Our starting design is a nanobody modelled against a cyanobacterial thioredoxin, with all three CDR loops resting on a patch of helix, strand and loop.

Here is the target: MSQVIHVDESNFPSVVVESDIPVVLDFYAPWCGPCRRLAPELDKLAVEFAGSVKIVKVNVDENSKLADAYQVRGLPTILFMKDGEVVDQHAGLLSLAQLRSYVLRLQ

And here is the nanobody: DVQLVESGGGVVQPGGSLRLSCVASGYTSNLNYIGWYRQAPGKEREKVAHIVIDLFTKYADSAKGRFTISRDESKNTVYLQMNSLRPEDTAAYYCRARRARTLEDYWGQGTLVTVSS

Folding the sequences together gives this model.
Amino acid sequence: MSQVIHVDESNFPSVVVESDIPVVLDFYAPWCGPCRRLAPELDKLAVEFAGSVKIVKVNVDENSKLADAYQVRGLPTILFMKDGEVVDQHAGLLSLAQLRSYVLRLQ
Amino acid sequence: DVQLVESGGGVVQPGGSLRLSCVASGYTSNLNYIGWYRQAPGKEREKVAHIVIDLFTKYADSAKGRFTISRDESKNTVYLQMNSLRPEDTAAYYCRARRARTLEDYWGQGTLVTVSS
């Protein structure tokens, strides 16, 4: 159903760092209201850009080391990545239109 | 407010080894991407090896199995150990770092590596 990929420390290298296509990386937590509102928009984005971008989620409750390493301060935090490198970012909720704009700039 | 200084370049014979160093100074907190690039005369600058978020390493195909990137946090230094050097590895080698969240980008001035008989 969802084409959004969930990652942890064990698969982060292969899914995110070694990705041959751009990555949208969402740091979230289950208790975060805005994160829950973002989730369906990310699902739509994943379908819309299937094959040209990966949509990836990291649960910060289970992956605090990853969150700390990217200096995640608030939730959601969305990183836009190319070649293992963060090229843009946003803290807070984004609409599908805004998400689409960020993804098109990755291309 | 960050300075990157490379050293360790020089002239070496094919099959030899060199260890490059990149020392960071100034406001070095939250540099979560750091790596090595190279540029041969008449060629575009290319990635060689880098450390992502202090946890993961990534190498260009040309470097895999021969080069190793590592970091000594106590010295604010990143190393590139280059083994089994070939003439095509001749280039200026540059250190690059990027700061988390602000995405500020820093480059060193480079160190020259020449591999020839």

Every structure and binding outcome we discuss is a computer prediction, not a measurement. Residues are numbered sequentially along each chain, without an antibody scheme.

On the target's helices, the binder's Phe56 lies against Phe12, Pro13 and Val17, and its Ile53 against Ala69 and Tyr70. On a strand, the target's Glu85 forms salt bridges with the binder's Lys47, Arg96 and Arg98. The binder's Asn30, Ala100 and Arg101 meet the target's Gln71. Mutations are always in the binder, and we compare each variant with the parent sequence, the best design up to that point.

We begin with tyrosine 33 to lysine, valine 52 to tryptophan, arginine 96 to lysine and arginine 98 to valine. This variant is predicted to lose much of its affinity. It cannot be placed reliably on the target. Three of the original residues touched the target's Glu85, and Val52 touched its Val17. Disturbed charge pairing or a crowded tryptophan could each be responsible.

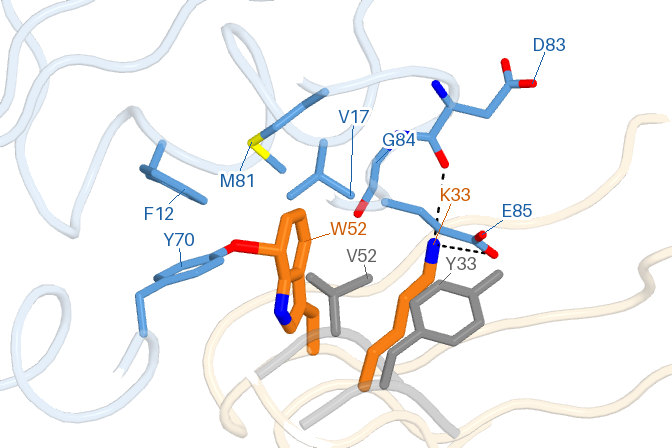
Valine 52 to tryptophan and tyrosine 33 to lysine near the target's Val17 and Glu85, with old side chains gray, new ones orange and target residues blue. Here and below, any dashes link polar atoms that lie close in one sampled model; only those that persist from model to model count as bonds in the text.

Next, threonine 57 to aspartate in CDR2 and leucine 103 to tyrosine in CDR3: predicted binding deteriorates sharply, and no dependable pose emerges. Thr57 grazed the target's Glu18, which might repel an aspartate. Leu103 rested on the target's Val86, where a larger ring might not fit.

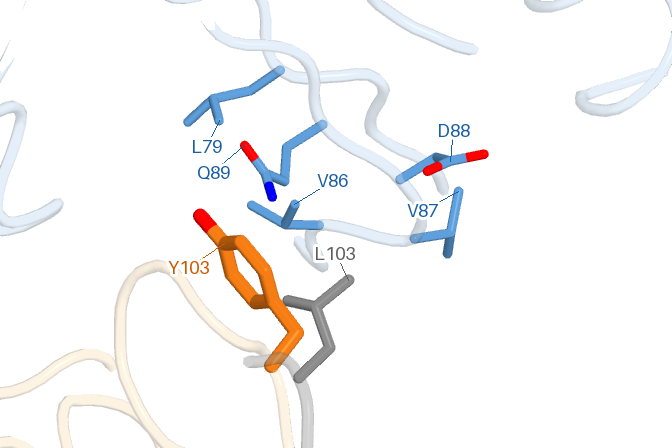
Leucine 103 to tyrosine beside the target's Val86, Val87 and Asp88.

Leucine 55 to proline with arginine 96 to alanine is likely detrimental to binding. The pose is again uncertain. Leu55 had no lasting contact, but proline could distort CDR2, and alanine cannot keep Arg96's salt bridge to the target's Glu85.

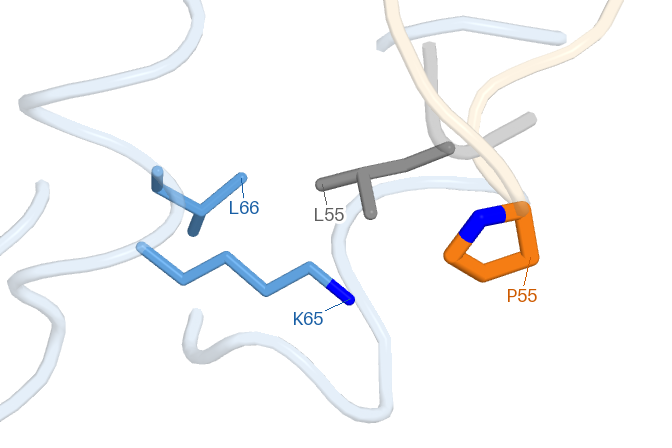
Leucine 55 to proline near the target's Lys65 and Leu66.

Now take leucine 55 to glutamine, phenylalanine 56 to leucine, arginine 98 to proline and arginine 101 to aspartate. What this variant does to predicted binding is reduce it greatly, leaving no trustworthy pose. It gives up the ring over the target's Phe12, Pro13 and Val17, and the arginines reaching its Glu85 and Gln71. We cannot say which loss matters most.

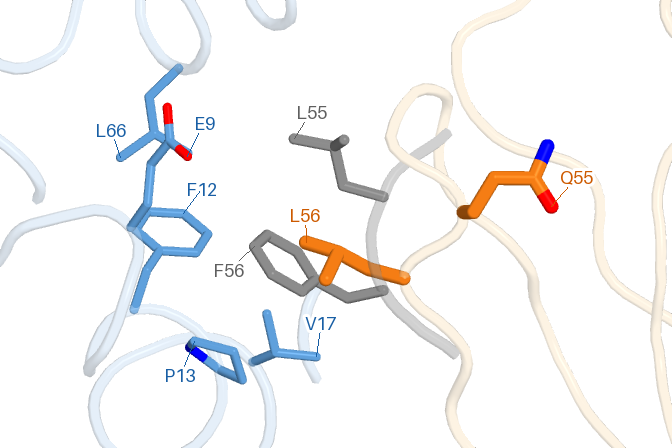
Phenylalanine 56 to leucine and leucine 55 to glutamine, laid onto the earlier design's pose near the target's Phe12, Pro13, Val17 and Leu66.

With arginine 98 to isoleucine alone, predicted affinity falls steeply, and the binder finds no settled position. This CDR3 arginine paired with the target's Glu85 and hydrogen-bonded to the backbone of its Val86. An isoleucine side chain can do neither, which suggests this strand needs a long, polar partner.

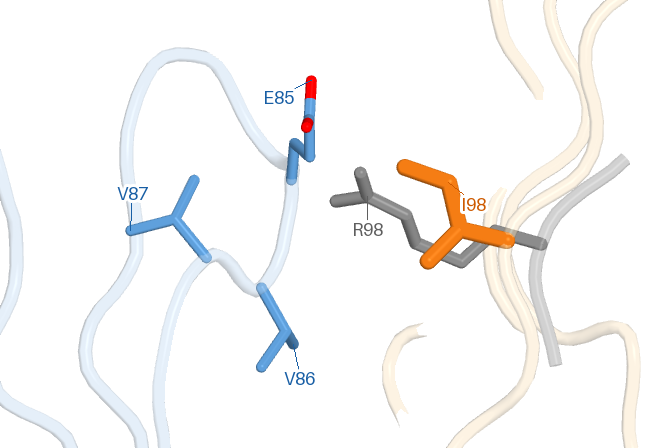
Arginine 98 to isoleucine beside the target's Glu85, Val86 and Val87.

The leucine 55 to valine variant is expected to gain affinity. Neither side chain holds a steady contact with the target. Elsewhere, the binder's Ala100 gains the target's Tyr70, while Lys47 loses its salt bridge to Glu85 and Lys58 its hydrogen bond to the Val17 backbone. These shifts don't clearly explain the gain; perhaps valine favors a better CDR2 shape. Val55 joins the parent sequence.

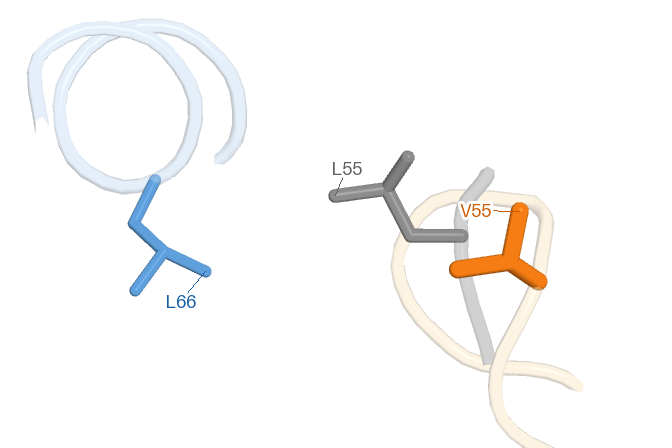
Leucine 55 to valine near the target's Leu66.

Tyrosine 33 to glutamate with arginine 98 to phenylalanine: modelled binding worsens greatly, with no reliable pose. Tyr33, in CDR1, lay against the target's Gly84 and Glu85, and Arg98 paired with that same glutamate. Adding a negative charge while removing a positive one plausibly makes this spot repulsive.

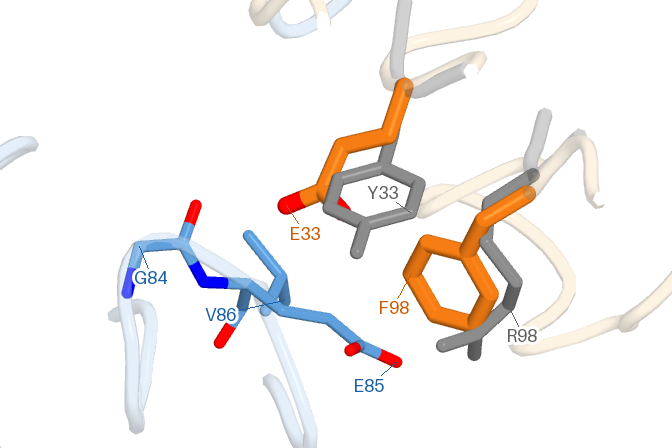
Tyrosine 33 to glutamate and arginine 98 to phenylalanine beside the target's Gly84, Glu85 and Val86.

Combining histidine 50 to asparagine, isoleucine 53 to valine, arginine 96 to tryptophan and arginine 101 to lysine is likely very detrimental to binding. Asn50 gains a hydrogen bond to the target's Glu85, Val53 keeps Ala69 and Tyr70, and Lys101 escapes the like charge of the target's Arg73. But Trp96 merely leans on Glu85 where arginine formed a salt bridge, and the binder's Asn30 and Ala100 let go of Gln71. Those losses may outweigh the gains.

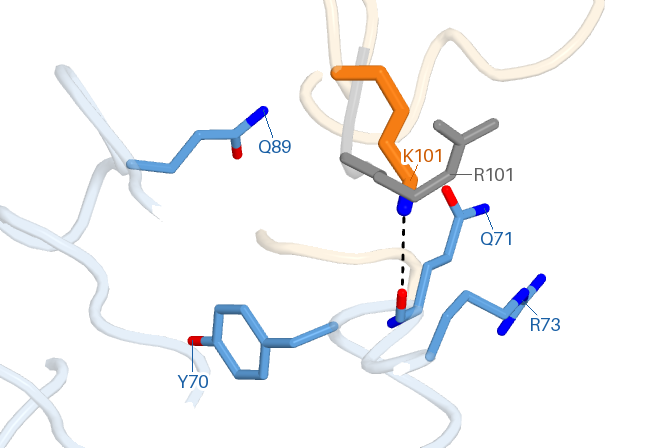
Arginine 101 to lysine near the target's Gln71, Arg73 and Gln89.

What tyrosine 33 to threonine does to predicted binding is weaken it. The smaller side chain still touches the target's Glu85 but no longer Gly84. The binder's Lys47 regains Glu85, while its Asn32 loses a hydrogen bond to the target's Ala69 backbone. In this setting, threonine may leave CDR1 less well seated.

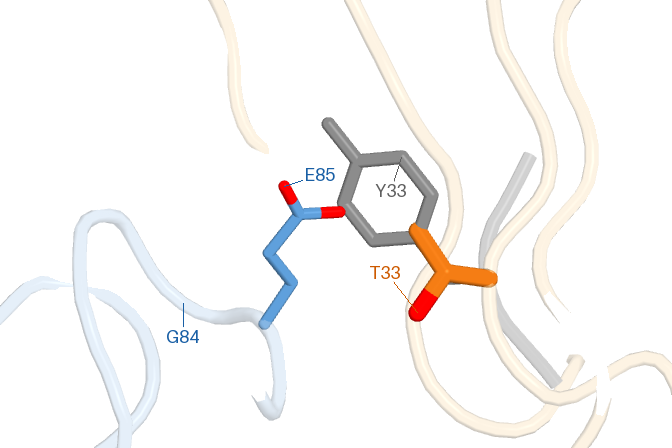
Tyrosine 33 to threonine beside the target's Gly84 and Glu85.

With histidine 50 to threonine, computed affinity drops a long way. This CDR2 histidine only brushed the target's Val17, Asp83 and Gly84. Threonine makes no lasting contact, and the binder's Ala100 slips off Tyr70. That seems little for so large an effect, so histidine may also fill space or support neighboring side chains.

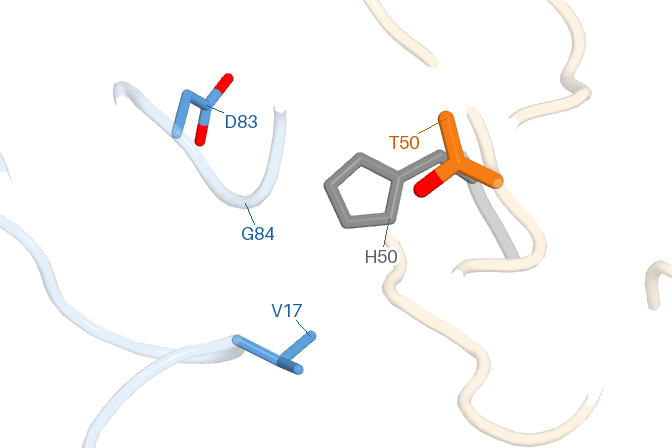
Histidine 50 to threonine near the target's Val17, Asp83 and Gly84.

The alanine 100 to aspartate variant is predicted to lose affinity. Alanine sat against the target's Tyr70 and Gln71. Aspartate instead lies by Val86, with its backbone hydrogen-bonded to Gln89. CDR3 appears to shift, possibly because a charge is costly where a methyl group fitted.

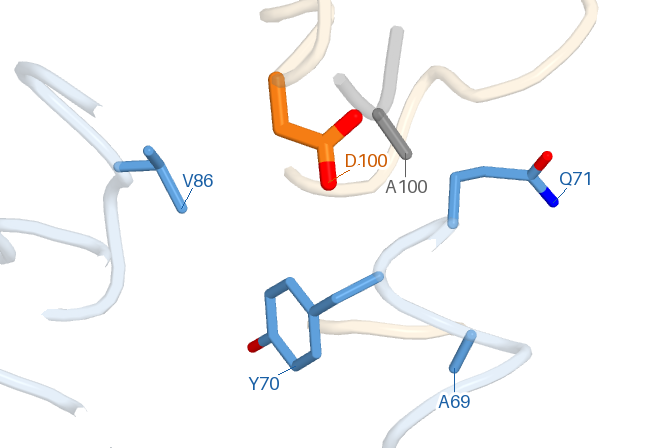
Alanine 100 to aspartate among the target's Tyr70, Gln71 and Val86.

Asparagine 32 to leucine with tyrosine 33 to threonine: predicted binding improves. Leu32 trades a hydrogen bond to the target's Ala69 backbone for nonpolar contact with Tyr70 and Val86, spanning helix and strand. Thr33 now hydrogen-bonds to Glu85, which regains the binder's Lys47 but loses its salt bridge to Arg98. Because Thr33 alone was unfavorable in the same parent sequence, leucine makes the difference, though we haven't seen it without threonine. Both mutations carry forward.

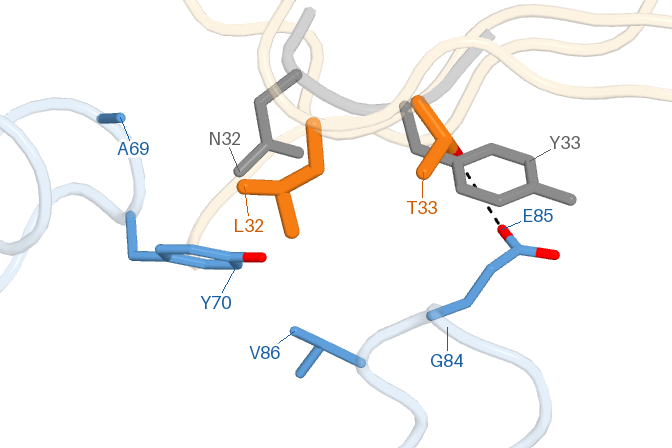
Asparagine 32 to leucine and tyrosine 33 to threonine among the target's Ala69, Tyr70, Glu85 and Val86.

The set of asparagine 30 to aspartate, leucine 32 to valine, valine 52 to leucine and phenylalanine 56 to isoleucine is likely to harm binding severely. No convincing pose remains. Asn30 touched the target's Gln71, and Val52 grazed its Val17. Shortening Leu32 and removing the Phe56 ring could loosen both nonpolar patches, although no mutation is isolated here.

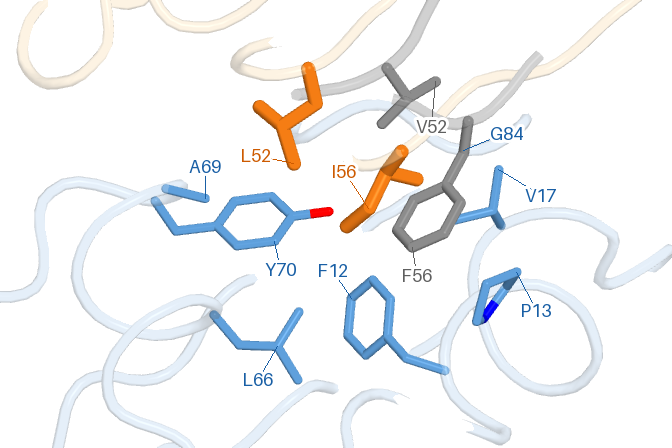
Phenylalanine 56 to isoleucine and valine 52 to leucine near the target's Phe12, Pro13, Val17 and Tyr70.

What arginine 101 to glutamate with leucine 103 to valine does to modelled binding is cut it drastically. Glutamate might seem a better neighbor for the target's Arg73, yet the pose becomes unreliable. Arg101 lay along Gln71 and Arg73, and Leu103 along Val86, Val87 and Asp88, so the shorter replacements may lack the reach.

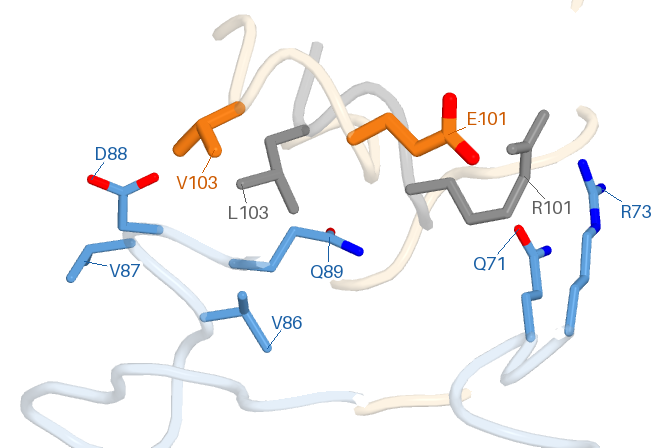
Arginine 101 to glutamate and leucine 103 to valine near the target's Gln71, Arg73, Val86 and Asp88.

With isoleucine 53 to leucine, predicted affinity falls. Both side chains contact the target's Ala69 and Tyr70. The binder's Arg98 recovers its salt bridge, but Phe56 leaves the target's Phe12, Leu103 leaves Val87, and framework Tyr37 loses a hydrogen bond to Glu85. Different branching may be enough to nudge the whole interface.

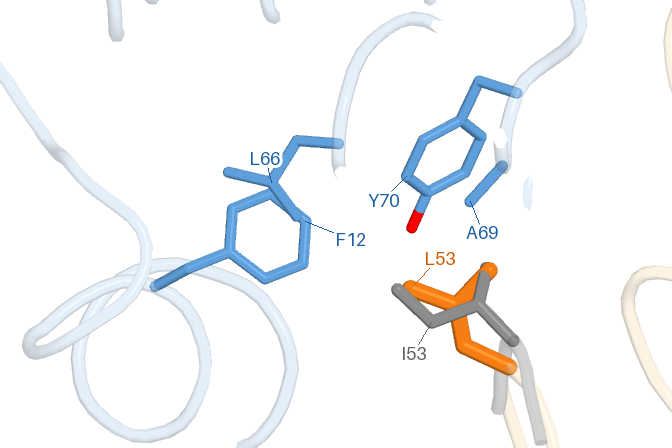
Isoleucine 53 to leucine among the target's Phe12, Leu66, Ala69 and Tyr70.

Now consider leucine 31 to isoleucine, isoleucine 53 to leucine, phenylalanine 56 to tyrosine and arginine 99 to valine. This variant is expected to gain affinity. Leu53 now reaches the target's Phe12 as well as Ala69 and Tyr70, while Tyr56 keeps Pro13 and Val17 but leaves Phe12. The binder's Arg101 gains a hydrogen bond to Gln71. Positions 31 and 99 make no steady contact before or after. Leu53 alone was unfavorable, so the gain depends on at least one companion, but we can't tell which. All four are kept.

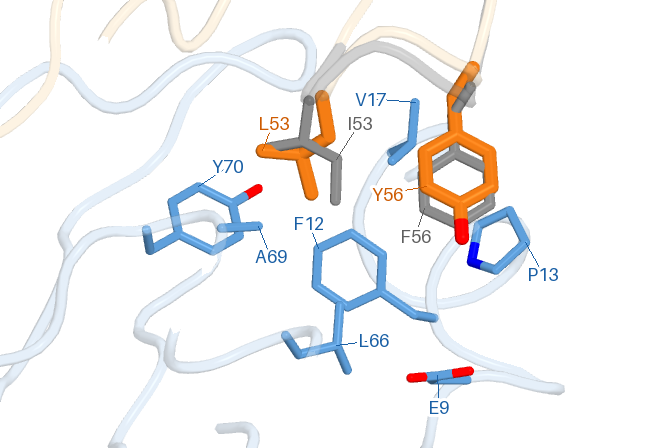
Phenylalanine 56 to tyrosine and isoleucine 53 to leucine near the target's Phe12, Pro13, Val17 and Tyr70.

That is our best design overall, with a confidently modelled interface and much better predicted binding than the start.

Its sequence is: DVQLVESGGGVVQPGGSLRLSCVASGYTSNILTIGWYRQAPGKEREKVAHIVLDVYTKYADSAKGRFTISRDESKNTVYLQMNSLRPEDTAAYYCRARVARTLEDYWGQGTLVTVSS

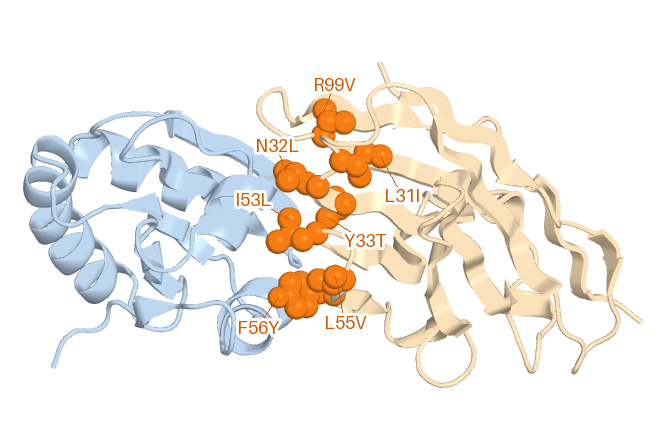
The whole final complex, with the target pale blue, the binder pale orange and the side chains that differ from the start as orange spheres.

So what does this target want? The predictions favor positive and hydrogen-bonding side chains around its Asp83, Glu85 and Val86 backbone, supplied by the binder's Thr33, Lys47, His50, Arg96 and Arg98. Every variant that replaces one of the last three fares worse, although Arg98 ends up without its salt bridge.

They also favor nonpolar cover: Leu32 across the target's Tyr70 and Val86, Leu103 along the strand, and an aliphatic residue at 53 beside an aromatic one at 56 over the helices. Near the target's Gln71, they favor a small Ala100 and a long Arg101, despite the nearby Arg73. Away from direct contact, valine is preferred to leucine at 55.

They argue against a nonpolar residue at 98, threonine at 50 and aspartate at 100, and less directly against other acids on the binding face. Finally, avoid judging a side chain apart from its neighbors: Thr33 and Leu53 each lower predicted binding alone, yet both belong to the best design.